Editing a helical minibinder against PemK

The starting design is an arginine-rich minibinder of 93 residues with two helices, and the model finds no reliable way to seat it on its target, the growth inhibitor PemK from Pseudonocardiales. All structures and binding outcomes here are computed predictions, and none comes from an experiment.

Target sequence: MRRGELWRSPSSIRDRVVLLVTSQTLIDQGVTMLYAVEATADDPGPSLLTIPVLVAGQQHWLNIQRGLTRVYRGNLTESYGMAGPAVLEQLDALLRVALDL

Starting design: HRLRRRVRRLLRRIVRTYRRVARILFRRFIRILRKILRKAAAALANGGDGDDVLDLAEREIERTVAEFRANMRIVRRRMRQKLADVLKLAASQ

Folding the sequences together gives this model.
């Protein structure tokens, strides 16, 4: 389990895909709650704060405007692997804008 | 002398970081504008009403420009704030 990895995180409401953003140090320490950005399969329309990403070959979008979500480590069911370096670079930049960092 | 070098490296890192953010925003801004124009061109080619197509494209462009300007203002403000904080700390030593 790594920072920048896309995971399936089903909830009682919907089936979700999330990209982990919690620091690798905290992930390695086994923290139960992780911060993530949701990747949606529905095109949110044009916005500077959305990032296209492929999840198992399907087009998704990271929507930074929706902010961070918390996920339980135990609810992560399937890894789709790492988001590419270009996606992660854009994510870092856009989080700085969206969270006023 | 070691302090001056550390301060200068930190200032350079701050500028480089926010210039990268600005470049990412600008590239996305251009990409969205191109997408809007391609959509408008396709609609006209498919017999869409010229006035309706142009009105929609104009609204989408105006929204995108406003979003870009707002986000660039945040980037500029944050960069200036971090530079000022470093300079204040260095001056207090």
């Amino acid at each position: 389990m790594r920072r920048g990895e896309l995971w399936r995180s089903p909830s009682s409401i919907r089936d979700r895909v999330v990209l982990l953003v919690t620091s690798q140090t905290l992930i390695d320490q086994g923290v139960t709650m992780l911060y993530a950005v949701e990747a949606t399969a529905d095109d949110p329309g044009p916005s500077l704060l959305t990032i296209p990403v492929l999840v198992a070959g399907q087009q998704h979008w990271l929507n930074i405007q929706r902010g961070l979500t918390r996920v339980y480590r135990g609810n992560l069911t399937e890894s789709y692997g790492m988001a590419g370096p270009a996606v992660l670079e854009q994510l870092d930049a856009l989080l700085r804008v969206a969270l006023d960092l | 002398h070691r302090l001056r070098r550390r301060v200068r490296r930190l200032l350079r890192r701050i500028v480089r970081t926010y210039r990268r953010v600005a470049r990412i925003l600008f590239r996305r801004f251009i990409r969205i504008l191109r997408k809007i124009l391609r959509k408008a061109a396709a609609a006209l080619a498919n017999g869409g009403d010229g006035d309706d197509v142009l009105d929609l494209a104009e609204r989408e462009i105006e929204r995108t420009v406003a979003e870009f300007r707002a986000n660039m203002r945040i980037v500029r403000r944050r960069m200036r704030q971090k530079l000022a904080d470093v300079l204040k700390l260095a001056a207090s030593q």

Each candidate is made from the current lead and compared with it. At first, that is the starting design.

1. Q: What does R63T/T64H/I74P/R78W do? A: Computed binding goes down, and the edits are dropped. All lie in the binder's second helix, which proline could disrupt because it lacks the backbone NH needed for a helical hydrogen bond. Neither design is placed reliably, so contacts cannot confirm this.

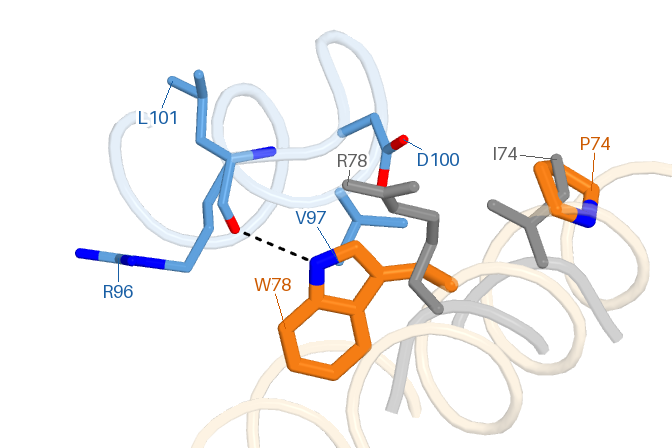
R78W and I74P near target Arg96, Val97, Asp100 and Leu101, with old side chains gray, new ones orange and target residues blue. Each close-up shows one of several predicted models, with close polar atoms joined by dashes; the text follows the consensus of the predictions, so the two can differ.

2. Q: How does R20A/I24A/R63H/E67N fare? A: Predicted affinity is lower, so the lead stands. The alanines remove a positive charge and hydrophobic bulk from the binder's first helix, while the second loses charged side chains. The binder's position is uncertain before and after.

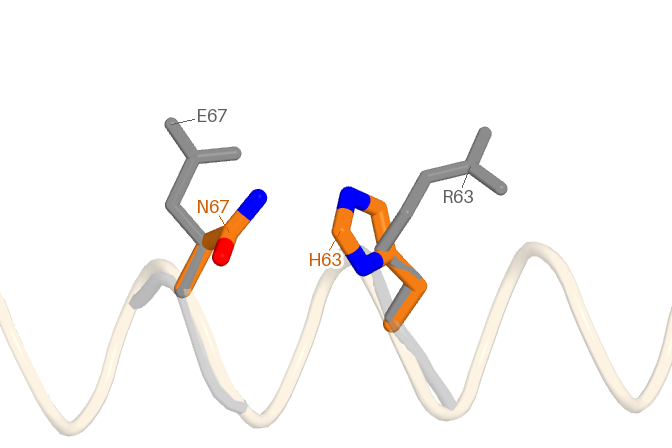
E67N and R63H on superimposed binders, with no target residue near enough to draw.

3. Q: What follows from L25I/E67S? A: The candidate is set aside with lower computed binding. It has no settled position to explain why. Isoleucine in the binder's first helix and serine in its second both favor helices less than the residues they replace, which may contribute.

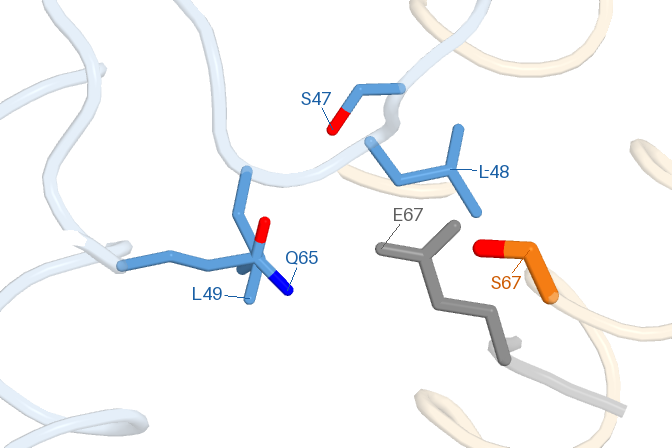
E67S beside target Ser47, Leu48, Leu49 and Gln65.

4. Q: What is the effect of I32V/E67M/R77K/R78M? A: Computed binding falls, and nothing is kept. A hydrophobic side chain shrinks in the binder's first helix. In the second, methionines replace charged residues and lysine preserves a positive charge. Placement remains too uncertain to assign a cause.

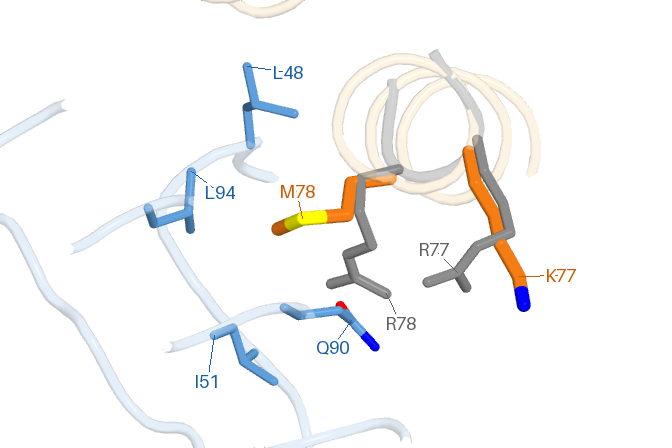
R78M and R77K on superimposed binders, with target Leu48, Ile51, Gln90 and Leu94.

5. Q: How does I24A/R28W/R31V/R77N compare? A: Its predicted affinity is lower than that of the lead, which stays. Both binder helices lose positive charge, and the first gains a bulky aromatic ring, yet no dependable interface appears.

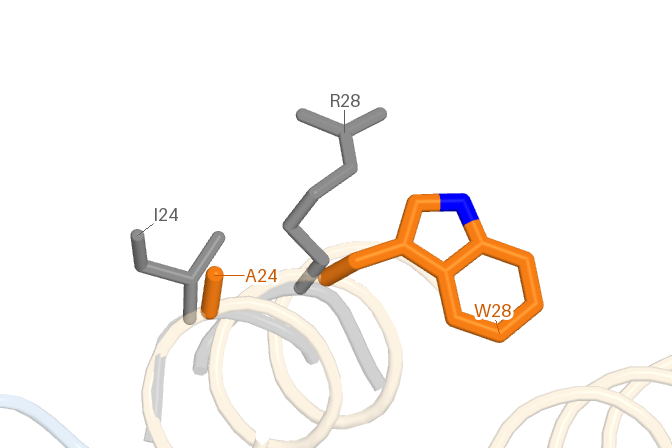
R28W and I24A on superimposed binders, with no target residue within drawing range.

6. Q: What happens with R31M/R78H? A: Computed binding goes down, and the pair is discarded. Each binder helix trades an arginine for a neutral or mostly neutral side chain. There are no trustworthy contacts to account for the drop.

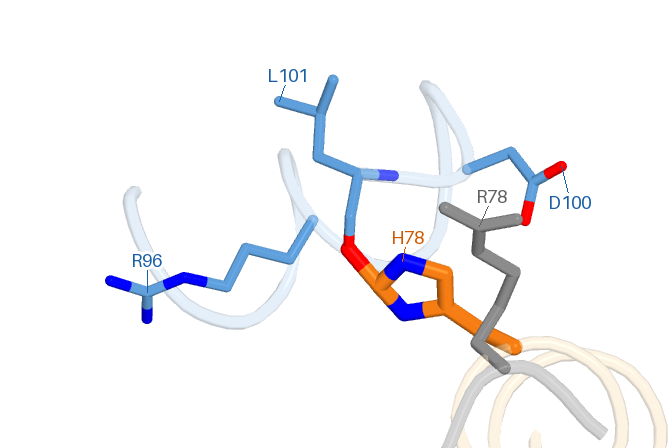
R78H near target Arg96, Asp100 and Leu101.

7. Q: What does V21Y/I24S bring? A: It brings lower predicted affinity and is not kept. A large aromatic and a small polar residue replace branched hydrophobic ones about a turn apart on the binder's first helix. That face is reshaped, but how it meets the target is unresolved.

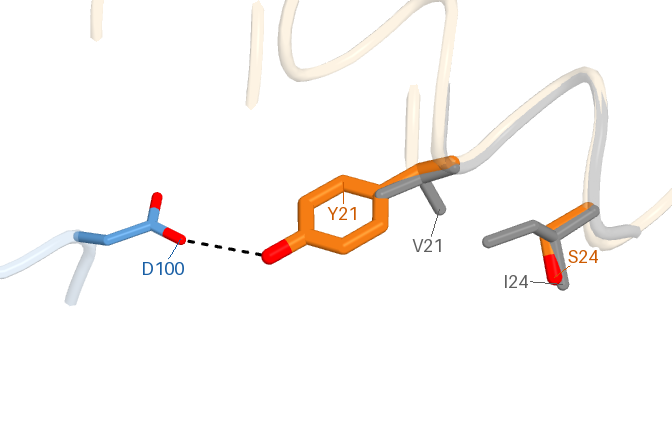
I24S and V21Y on superimposed binders, with target Asp100.

8. Q: How does T17M/L25Q/I74L/V75I turn out? A: Computed binding declines, leaving the lead in place. The edits in the binder's second helix are conservative, while the first becomes less polar at position 17 and more polar at 25. Without a reliable complex, the reason stays open.

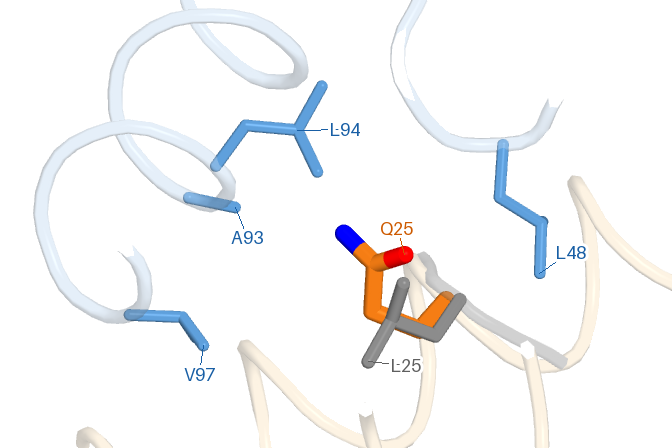
L25Q with target Leu48, Ala93, Leu94 and Val97.

9. Q: What comes of R20K/R28H/R31H/F68H? A: Predicted affinity is lower, and the edits are dropped. Histidines replace long charged side chains on the binder's first helix and a hydrophobic ring on its second. The model still cannot place the binder with confidence.

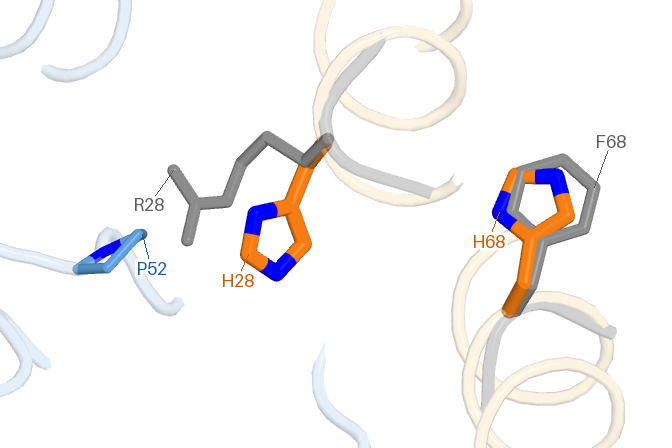
R28H and F68H on superimposed binders, with target Pro52.

10. Q: What does V21L/R31M/K35R/E67N do? A: Computed binding goes down, so the starting design remains the current lead. The binder's first helix becomes more hydrophobic and its second loses a negative charge, with no defined interface to explain the result.

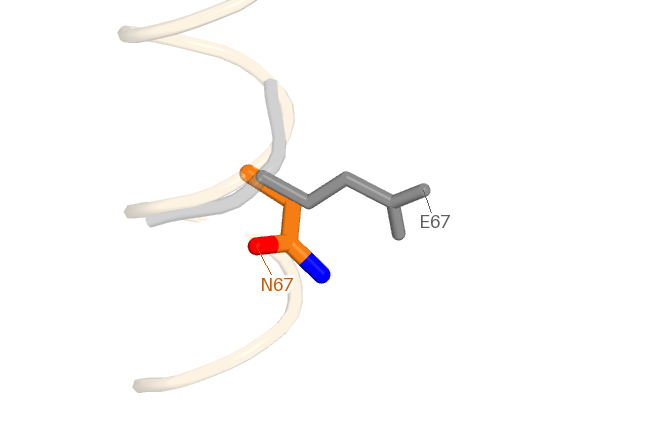
E67N on superimposed binders, with no target residue close enough to show.

11. Q: How does R27Q/R28M fare? A: Computed binding goes up, and this candidate becomes the current lead. Where the old arginines had no assignable contacts, binder Met28 on the first helix now rests against target Gln90 and Leu94. Binder Gln27 has no lasting contact. A flexible, uncharged methionine plausibly suits this partly hydrophobic patch of target helix, although the edits are not tested separately. Tryptophan and histidine at binder position 28, each among other edits, brought no such gain.

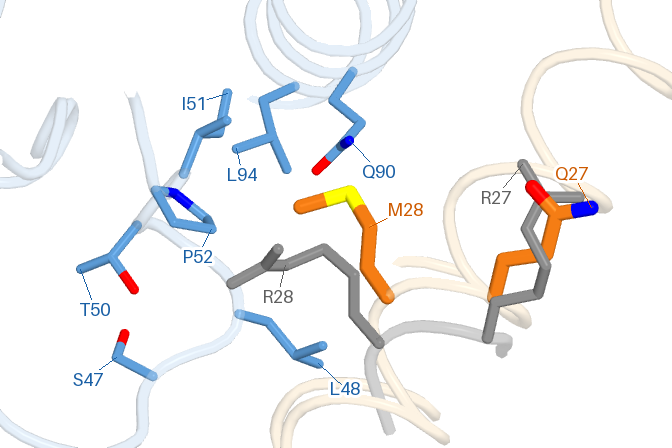
R28M and R27Q with target Leu48, Ile51, Gln90, Leu94 and nearby residues.

12. Q: What is the effect of R2L/M28R/I32T/A84R? A: Predicted affinity is far lower, and the lead is retained. The binder loses its defined position. In the lead, binder Met28 lies against target Gln90 and Leu94, and binder Ile32, a turn along, covers the target loop at Pro46, Ser47 and Leu48. Putting charge and polarity into these packing sites is the likely cost. Binder Arg2 and Ala84 have no regular target partners, though their edits could matter indirectly.

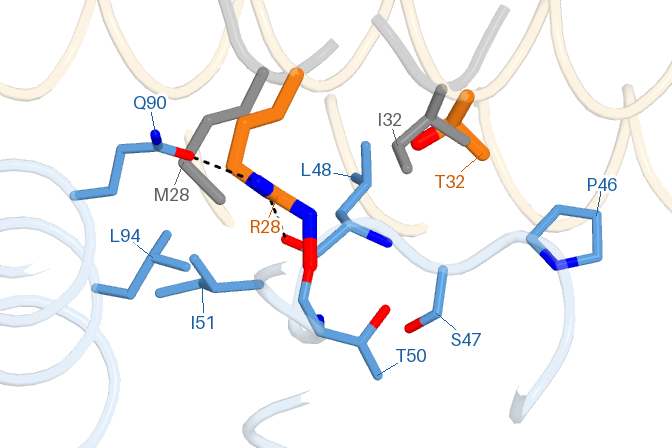
M28R and I32T with target residues including Pro46, Ser47, Leu48, Gln90 and Leu94.

13. Q: What happens with I24H/M28E/I32Y/E67W? A: Computed binding drops steeply, and the candidate, no longer reliably placed, is discarded. Every edit alters a contact. In the lead, binder Ile24 sits against target Glu89, Gln90 and Ala93, and binder Glu67 hydrogen-bonds to the backbone of target Leu48. Rings may fit poorly at these sites and in place of binder Ile32, while glutamate at binder position 28 would bring charge up to target Leu94. Their separate effects are unknown.

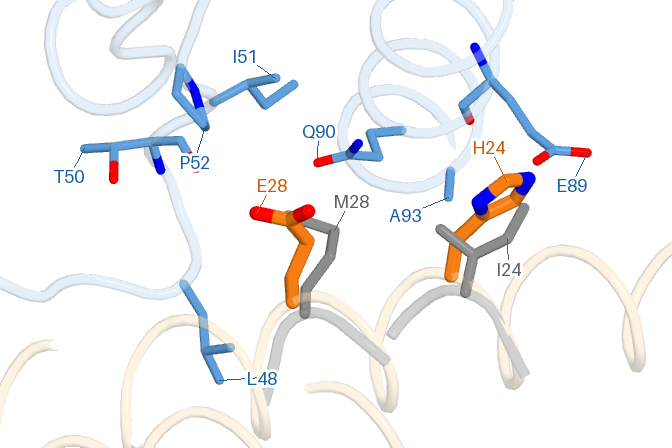
M28E and I24H on superimposed binders, with target residues including Leu48, Glu89, Gln90 and Ala93.

14. Q: How does R77H/K82M compare? A: Predicted affinity is much lower, so neither edit stays. In the lead's second helix, Arg77 forms a salt bridge with target Asp100, whereas binder Lys82 only grazes target Leu101. The candidate has no dependable placement. Histidine is shorter than arginine and mostly neutral, so loss of the salt bridge is a reasonable explanation, though K82M may share the responsibility.

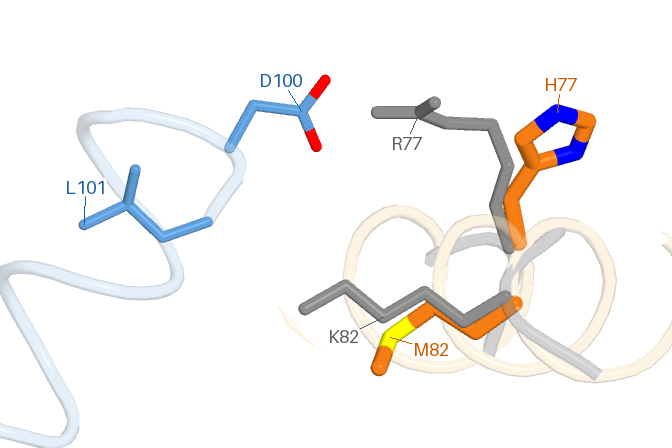
K82M and R77H on superimposed binders, with target Asp100 and Leu101.

15. Q: What follows from R63G/E67Q/R69K/N71L? A: Computed binding rises sharply, and all these second-helix edits pass into the current lead. Binder Gln67 keeps the hydrogen bond that glutamate made to the backbone of target Leu48, packs against that residue and also hydrogen-bonds to target Ser47. Binder Leu71 reaches target Leu48 as well as Val97, which the asparagine already touched. A neutral amide that both donates and accepts hydrogen bonds, together with more hydrophobic cover, probably suits this loop, but no edit is isolated. The gain comes despite binder Gly63 giving up the arginine's hydrogen bond to the backbone of target Pro46. Packing also lapses between binder Val21 and target Ala93, and between binder Ile32 and target Leu48. Binder position 69 has no persistent contact either way.

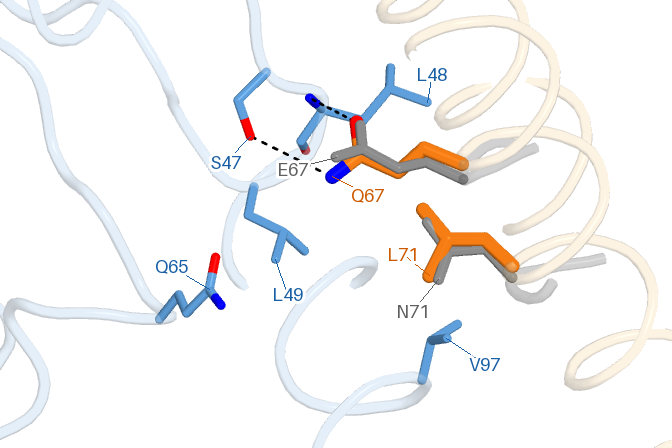
E67Q and N71L with target Ser47, Leu48, Leu49, Gln65 and Val97.

16. Q: What does T17N/R31E/Q67S/F68L do? A: Predicted affinity is far lower, and the lead holds. Binder Arg31 hydrogen-bonds to target Gln90 and the backbone of target Thr50, and lies against target Pro52, but glutamate keeps none of this. Binder Ser67 still touches target Leu48 but loses the glutamine's hydrogen bonds, probably because it is too short. Binder Leu68 meets target Leu48 as phenylalanine did, while binder Asn17 loses threonine's faint contact with target Arg96. The bond from binder Lys35 to the backbone of target Gly45 also disappears. Together, the lost hydrogen bonds may explain the fall.

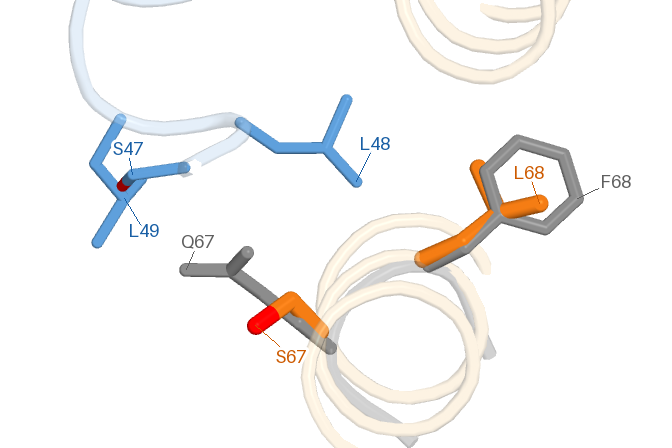
Q67S and F68L beside target Ser47, Leu48 and Leu49.

17. Q: How does V21T/E60Q/T64I/Q81E fare? A: Predicted affinity is higher, and the candidate becomes the current lead. Binder Ile64 settles against target Pro46 and Ser47, where threonine only brushed target Leu48. Binder Thr21 packs against target Ala93, which valine merely skimmed, and binder Gln60 keeps the contact with target Pro46. Elsewhere, binder Thr17 gains packing with target Arg96, as do binder Phe29 and Ile32 with target Leu48. Binder Met28, Ile32 and Lys35 lose contacts with target Leu48, Ser47 and Gly45, respectively. The new packing may outweigh these losses and the likely repulsion between binder Glu81 and target Asp100, at a position where glutamine had no regular partner.

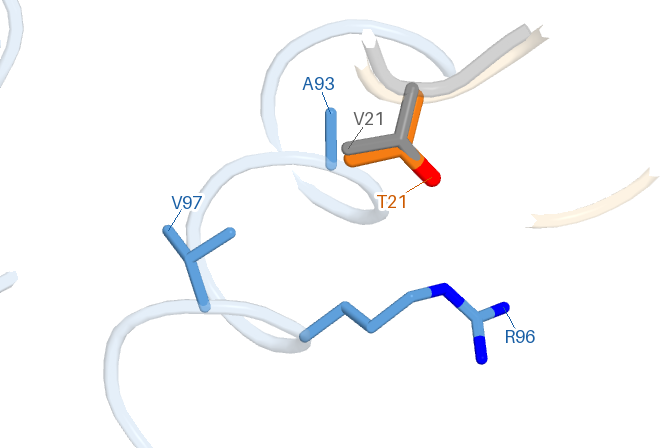
V21T near target Ala93, Arg96 and Val97.

Candidate 17 is the best design overall, with computed binding far above that of the start. It carries V21T/R27Q/R28M/E60Q/R63G/T64I/E67Q/R69K/N71L/Q81E.

Final design: HRLRRRVRRLLRRIVRTYRRTARILFQMFIRILRKILRKAAAALANGGDGDDVLDLAERQIEGIVAQFKALMRIVRRRMREKLADVLKLAASQ

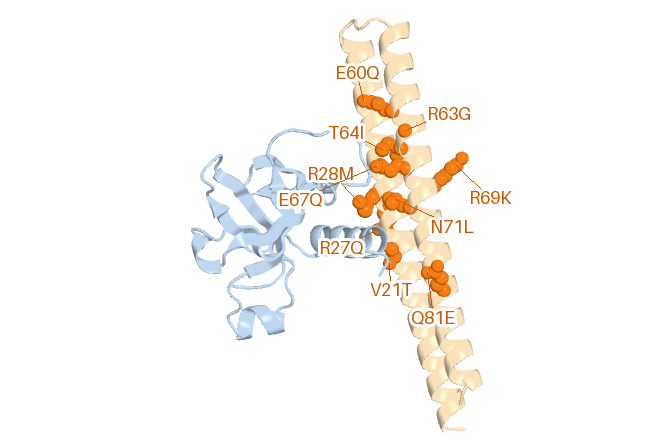
The whole final complex, with the target pale blue, the binder pale orange and side chains that differ from the start as orange spheres.

The predictions favor a binder that surrounds the target's Pro46 to Leu48 loop with hydrophobic side chains from both helices. Binder Phe29, Ile32, Ile36, Ile64, Phe68 and Leu71 provide these, and binder Gln67 adds an amide long enough to hydrogen-bond to the loop. Against the target helix from Glu89 to Val97, they favor uncharged side chains of modest size, as in binder Thr17, Thr21, Ile24, Met28 and Ile74.

Around this core, the predictions favor positive charges facing the target's acidic residues. Binder Arg20, Lys39 and Arg77 pair with target Glu89, Asp43 and Asp100, respectively. Binder Arg78 and Tyr18 hydrogen-bond to the target's backbone at Asp100 and Leu101.

Because edits always come in groups, advice on any single position is an inference. The predictions argue against charge at binder position 28, small or polar replacements for binder Ile24 and Ile32, serine or tryptophan at binder position 67, and removal of binder Arg31 or Arg77. Like charges remain between binder Glu81 and target Asp100, and between binder Lys82 and target Arg96, and these pairings are not expected to help binding.